A lysine on one helix of the target, a DUF1284 domain-containing protein from Clostridium innocuum, is met by four side chains of the starting nanobody: two polar and two hydrophobic.

Target sequence: MDEITIKPHHFIDILKLYGAGIERFIPDVAMGHDFYKVANELIDHPTINVKLTVYGDDICRPCKKYNGRCVDELTSICGYTGKDAYNRTLDEKIIRLYNLTREKYTAVQLCSIILEKKEYIYTVWDKEEPALTQKRYALFVKGANKFLKEK

Starting nanobody, numbered sequentially along the chain: QVQLQESGGGLVQAGGSLRLSCAVSGSGFRIIATDWYRQAPGKQRELVASLLLDGSTDYADSVKGRFTITRDNAKNTVYLQMNSLKPEDTAVYYCHAVAVPRGYVDELGSYWGQGTQVTVSS

That lysine is Lys135, and its binder partners are Ala33 and Asp35 in CDR1, Ser50 in CDR2 and Val98 in CDR3. All structures here are models, and whether a mutation raises or lowers binding is computed, never measured. Each mutant is compared with the parent, the best design so far.

The first mutant combines Asp35→Gln with Gly103→Tyr and Asp106→Val in CDR3. Asp35 forms a salt bridge with the target's Lys135, and the Gly103 backbone hydrogen-bonds to its His33. Asp106 hydrogen-bonds to the target's His9 and Asn87, touches His10 and pairs with Lys83. The combination is predicted to be strongly deleterious. Gln35 still hydrogen-bonds to Lys135, but Tyr103 only grazes the target and Val106 rests on its Phe35. Losing two charge pairs and a polar network is a plausible cause, though the mutations cannot be judged separately.

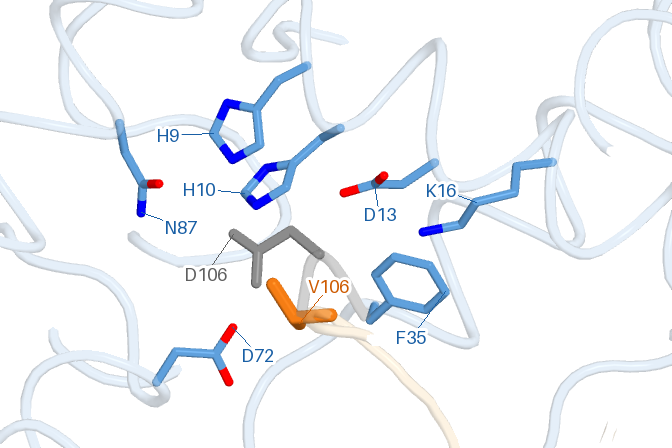
Asp106→Val near the target's His9, His10, Phe35 and Asn87, with the old side chain gray, the new one orange and target residues blue. Each close-up shows one of several predicted models, with close polar atoms joined by dashes; some don't hold up in repeat predictions, and the text doesn't count them.

Leu53→Val and Asp54→Pro in CDR2 come with Val98→Gly. Leu53 lies against the target's Ile22, and Val98 against its Leu132 and Lys135. Asp54 makes a backbone-to-backbone hydrogen bond with the target's Ala20, touches Gly21 and pairs with Lys142. This mutant badly underperforms in silico. It has no reliable docked arrangement to inspect, but proline may distort the loop, and glycine removes a packing side chain.

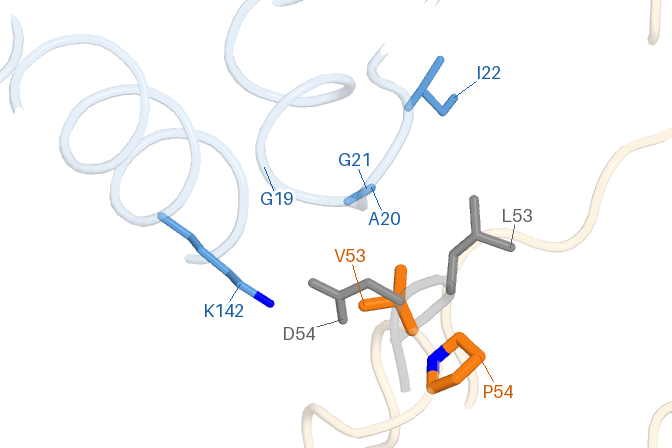
Leu53→Val and Asp54→Pro, overlaid on the parent's pose beside the target's Ala20, Gly21, Ile22 and Lys142.

Ile32→His alters a CDR1 residue that only brushes the target's Leu17, Ala20 and Leu139. It is expected to reduce affinity sharply. His32 presses on Leu17 and Ala20, while the binder loses its contacts with Ile22 and its backbone bond to Ala20. A polar ring wedged into this hydrophobic spot probably displaces the neighboring loops.

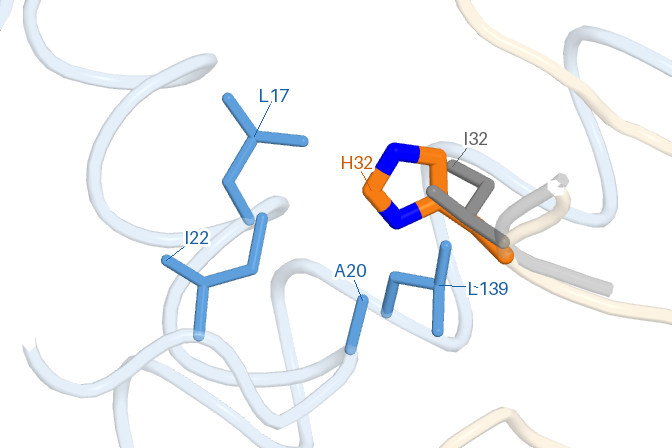
Ile32→His among the target's Leu17, Ala20, Ile22 and Leu139.

Val98→Leu changes the residue resting on the target's Leu132 and Lys135, and Arg102→Leu a CDR3 residue with no lasting target contact. The pair underperforms in silico. Leu98 keeps Lys135 but loses Leu132, Leu102 finds no steady partner, and the binder's contacts with Ile22 disappear. The longer side chain at 98 may fit less well, although Arg102 could also matter.

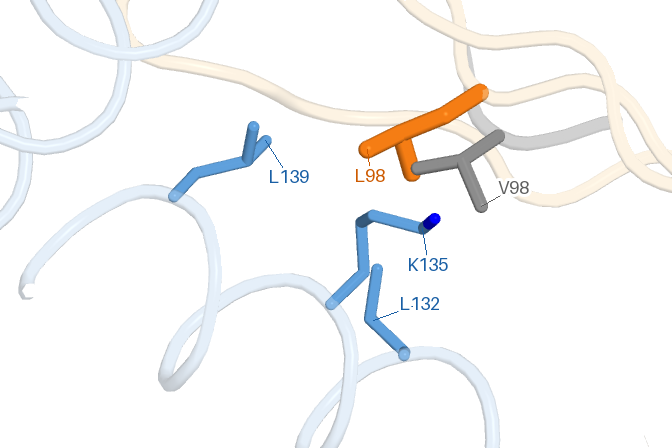
Val98→Leu beside the target's Leu132, Lys135 and Leu139.

Ser50→Gly and Asp54→Ile replace the CDR2 residues that hydrogen-bond to the target's Lys135 and Ala20, respectively, the latter also pairing with Lys142. The predicted effect is strongly deleterious. Gly50 makes no steady contact, and Ile54 merely skims the target's Gly19 to Gly21. The missing hydroxyl could contribute, as could a branched side chain where two backbones need to meet.

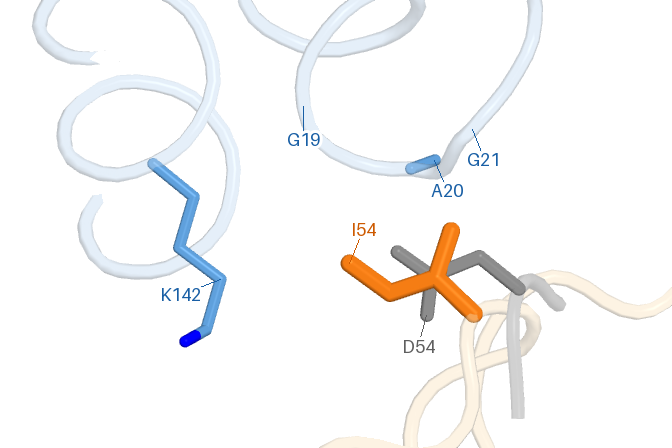
Asp54→Ile next to the target's Gly19, Ala20, Gly21 and Lys142.

Gly103→Pro acts on the backbone that hydrogen-bonds to the target's His33. It is predicted to be neutral. Pro103 gives up that bond and settles against the target's Pro27 and Asp28, while the binder's Asp106 loses some contact with His9 and its bond to Asn87. The new packing may offset these losses. The parent is retained.

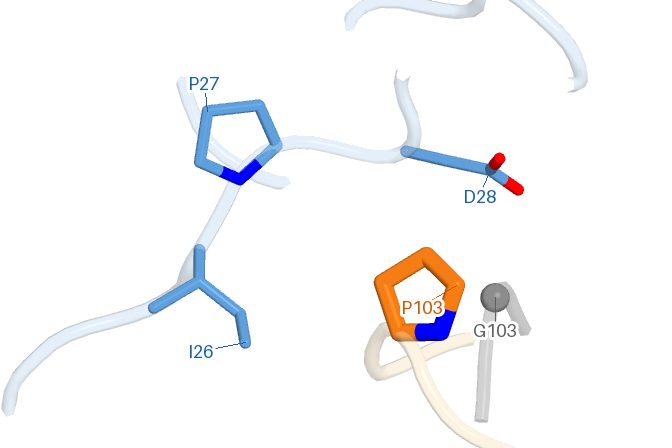
Gly103→Pro near the target's Ile26, Pro27 and Asp28, with the parent overlaid on the mutant's pose.

Ala33→Asp puts an acid where the binder's methyl group touches the target's Lys135. The mutation is expected to reduce affinity greatly. Asp33 does form a salt bridge with the lysine, but the backbone bond to the target's Ala20 is lost, as is the packing of binder Ser110 on Leu132. With Asp35 already serving this lysine, a second carboxylate probably costs more in crowding and desolvation than it returns.

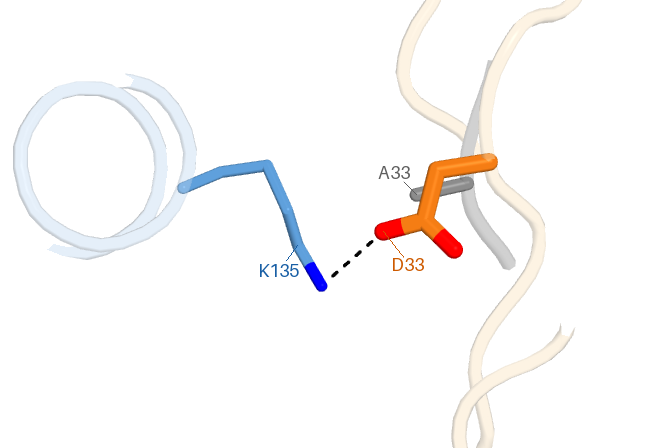
Ala33→Asp beside the target's Lys135.

Ser110→Ile replaces a CDR3 residue that hydrogen-bonds to the target's Glu129 and touches Leu132. It underperforms by a wide margin in silico. Ile110 contacts both residues without the hydrogen bond, and the binder's Val98 loses Leu132. The added bulk may push the loop away from the target.

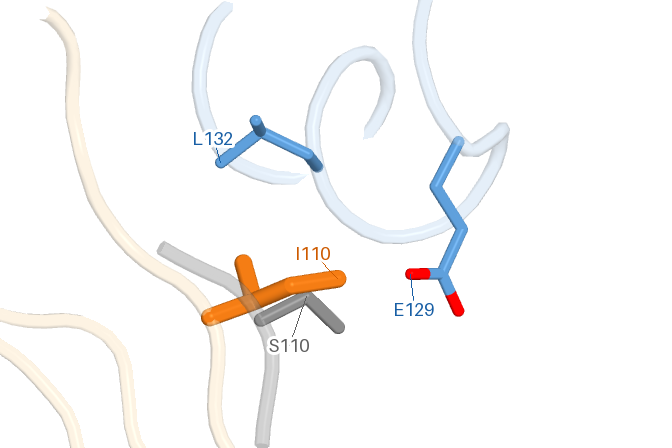
Ser110→Ile against the target's Glu129 and Leu132.

Ser50→Lys, Leu53→Phe and Gly103→Asp change binder residues that contact the target's Lys135, Ile22 and His33, respectively. Together they are predicted to be highly deleterious. The model cannot place this binder reliably, so no contacts explain the result. Repulsion is one possibility, since Lys50 would face the target's Lys135 and Asp103 would lie near its Asp28.

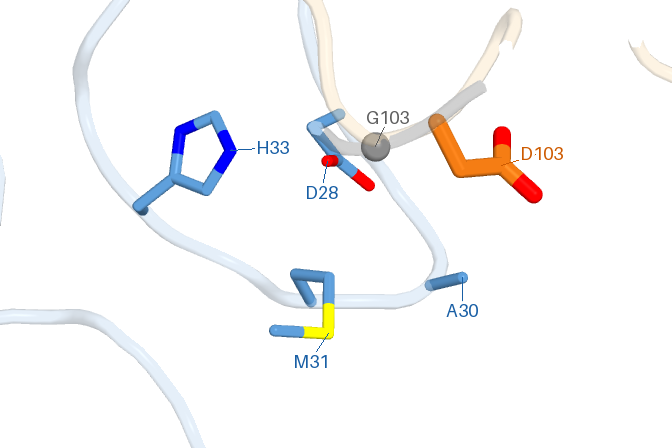
Gly103→Asp near the target's Asp28, Met31 and His33.

Asp54→Gly is paired with Tyr104→Arg in CDR3. Asp54 contacts the target's Ala20, Gly21 and Lys142, whereas Tyr104 only grazes its Asp28, Met31, Lys65, Asp72 and Lys83. This mutant outperforms the parent in silico, and both mutations are carried forward. Arg104 forms a salt bridge with Asp72, and Gly54 keeps the backbone bond to Ala20 while giving up the charge pair with Lys142. The new bridge may help, and the backbone seems to matter more than the acid at 54, but neither mutation is tested alone.

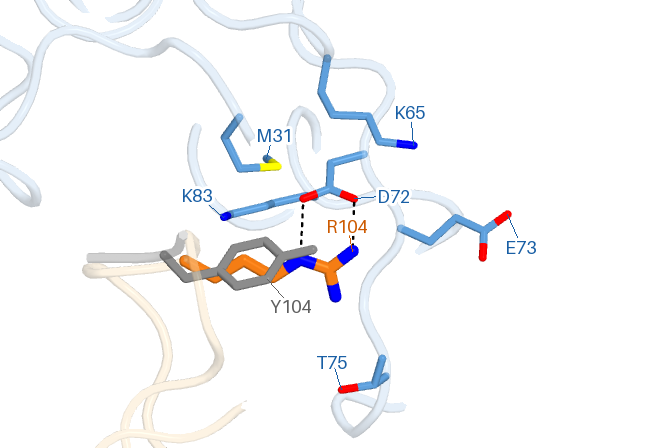
Tyr104→Arg among the target's Met31, Lys65, Asp72 and Lys83.

Gly103→Ser is made in the new parent, where the glycine backbone hydrogen-bonds to the target's Asp28 and His33. It is expected to reduce affinity. Ser103 keeps only the bond to His33, and the binder's Asp106 loses packing on His9 and a backbone bond to Arg136. Serine may shift the loop without supplying the compensating packing seen with proline.

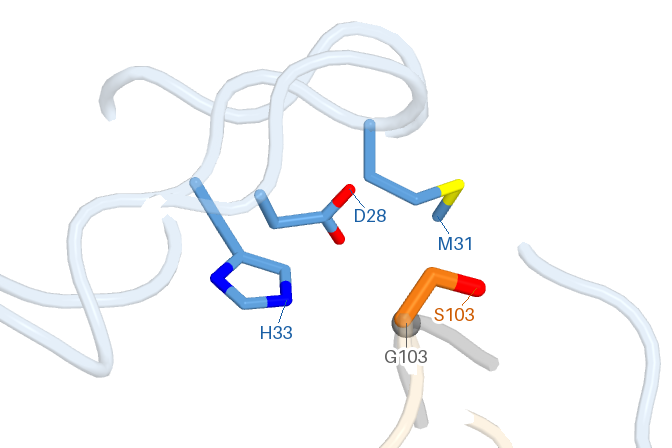
Gly103→Ser beside the target's Asp28, Met31 and His33.

Ser110→Gly removes the side chain that meets the target's Glu129 and Leu132. The prediction is neutral, and the parent stays. Gly110 hardly reaches either residue, so the serine's hydrogen bond appears dispensable. This suggests that isoleucine's problem here is its size.

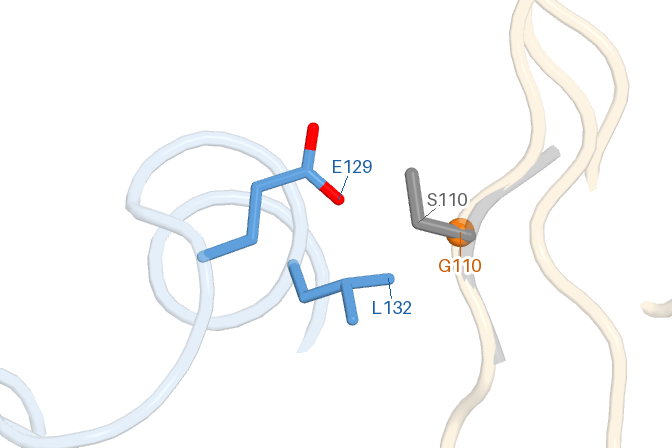
Ser110→Gly near the target's Glu129 and Leu132.

Val100→Ile, Asp106→Glu and Ser110→Leu all fall in CDR3. Val100 skims the target's Leu17, Asp106 engages His9, His10, Lys83, Asn87 and Arg136, and Ser110 meets Glu129 and Leu132. The mutant falls far below the parent in silico. Ile100 adds no real contact, and Glu106 keeps the histidines but loses Lys83 and Asn87. Leu110 lies on the target's Ala131 and Leu132, and the binder's Val98 again loses Leu132. That echo of Ile110 makes bulk at 110 a likely contributor.

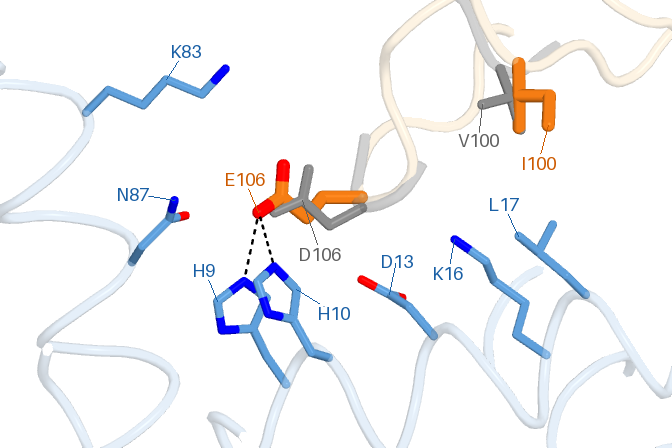
Asp106→Glu and Val100→Ile near the target's His9, His10, Leu17, Lys83 and Asn87.

Gly109→Arg adds a long, charged side chain to a CDR3 position that just brushes the target's Leu132. It is predicted to be beneficial and joins the parent. Arg109 still only brushes Leu132, and the binder's Asp106 loses its backbone bond to Arg136, so the contacts do not explain the gain.

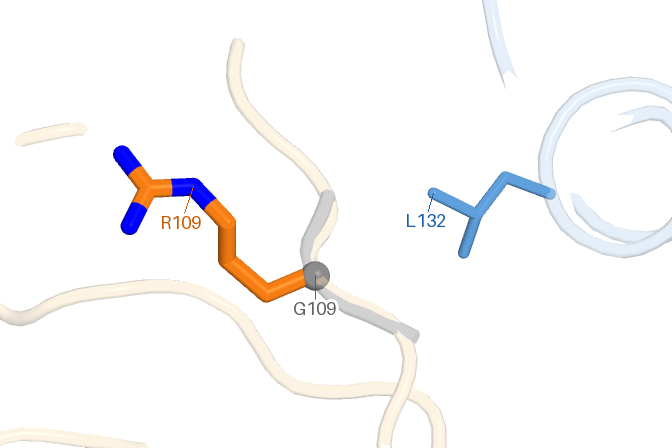
Gly109→Arg near the target's Leu132.

Arg30→Met in CDR1 and Leu52→Gln in CDR2 accompany Asp106→Glu. Arg30 touches the target's Ile22, Leu52 its Leu139 and Lys142, and Asp106 its His9, Lys83 and Asn87. The set is predicted to be neutral and is not kept. Met30 preserves the Ile22 contact, Gln52 lies on Ala20 and Leu139, and the binder's Asp58 picks up Lys142. Glu106 retains the Lys83 salt bridge this time, suggesting that either acid can serve, though opposing effects could be cancelling.

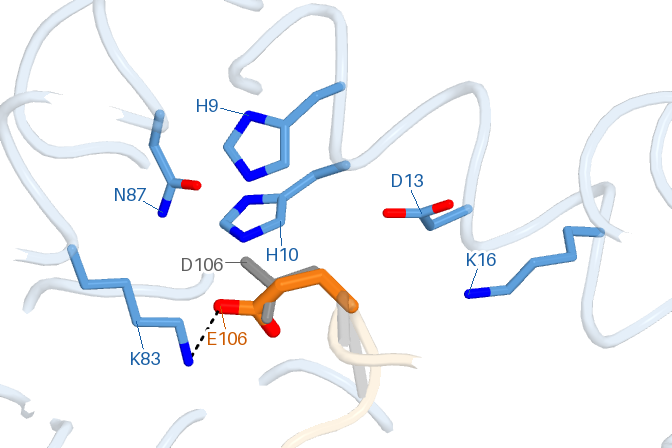
Asp106→Glu among the target's His9, His10, Lys83 and Asn87.

Leu53→Val returns, with Val105→Leu and Leu108→Phe in CDR3. Leu53 touches the target's Ile22. Val105 rests on its Leu17 and Phe35 with a backbone bond to Lys16, and Leu108 lies against Lys16, Leu132 and Arg136. The trio is expected to enhance affinity and is carried forward. Val53 now contacts Ala20 as well as Ile22. Leu105 loses the backbone bond but reaches Phe25, and Phe108 trades Leu132 for Asp13 and Leu17. Fuller hydrophobic packing probably outweighs the hydrogen bonds lost here and from binder Asp106 to His9 and Asn87, though the credit cannot be divided.

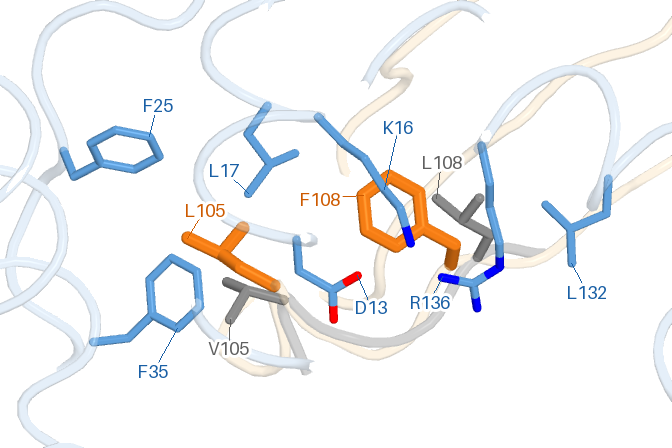
Leu108→Phe and Val105→Leu against the target's Asp13, Lys16, Leu17, Phe25, Phe35 and Arg136.

This mutant is the best design overall. It has a confidently modelled interface and far outperforms the starting nanobody in silico, carrying Leu53→Val, Asp54→Gly, Tyr104→Arg, Val105→Leu, Leu108→Phe and Gly109→Arg.

Final sequence: QVQLQESGGGLVQAGGSLRLSCAVSGSGFRIIATDWYRQAPGKQRELVASLLVGGSTDYADSVKGRFTITRDNAKNTVYLQMNSLKPEDTAVYYCHAVAVPRGRLDEFRSYWGQGTQVTVSS

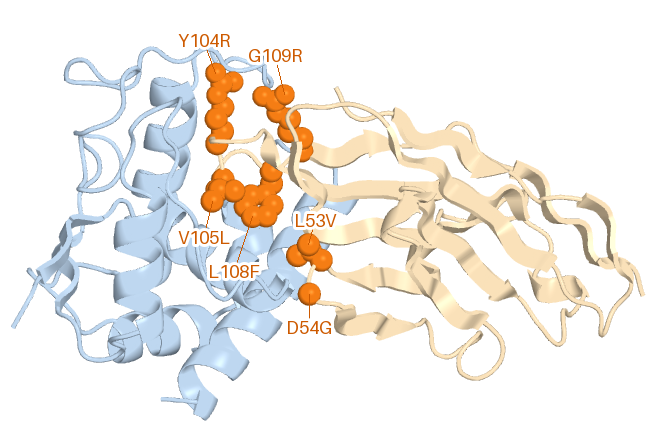
The final complex, with the target pale blue, the binder pale orange and the side chains that differ from the start as orange spheres.

The predictions favor a binder that covers the target's Leu17, Phe25 and Phe35 and the adjoining stems of Lys16 and Arg136 with large hydrophobic side chains, here Leu105 and Phe108. Around the target's Lys135, the favored designs keep Asp35, Ser50, a small Ala33 and a compact Val98. At its Ala20 and Ile22, they keep a backbone hydrogen bond from binder position 54, where glycine suffices, with aliphatic residues at 32 and 53. They offer Arg104 to the target's Asp72 and an acid at 106 to its Lys83, and they include Arg109 for reasons the contacts leave open. Binder position 103 does best with glycine or proline, and 110 with serine or glycine.

The predictions disfavor bulk at binder position 110, histidine at 32, a second acid at 33 and serine at 103. An added contact is of little use on this target when it dislodges those around it.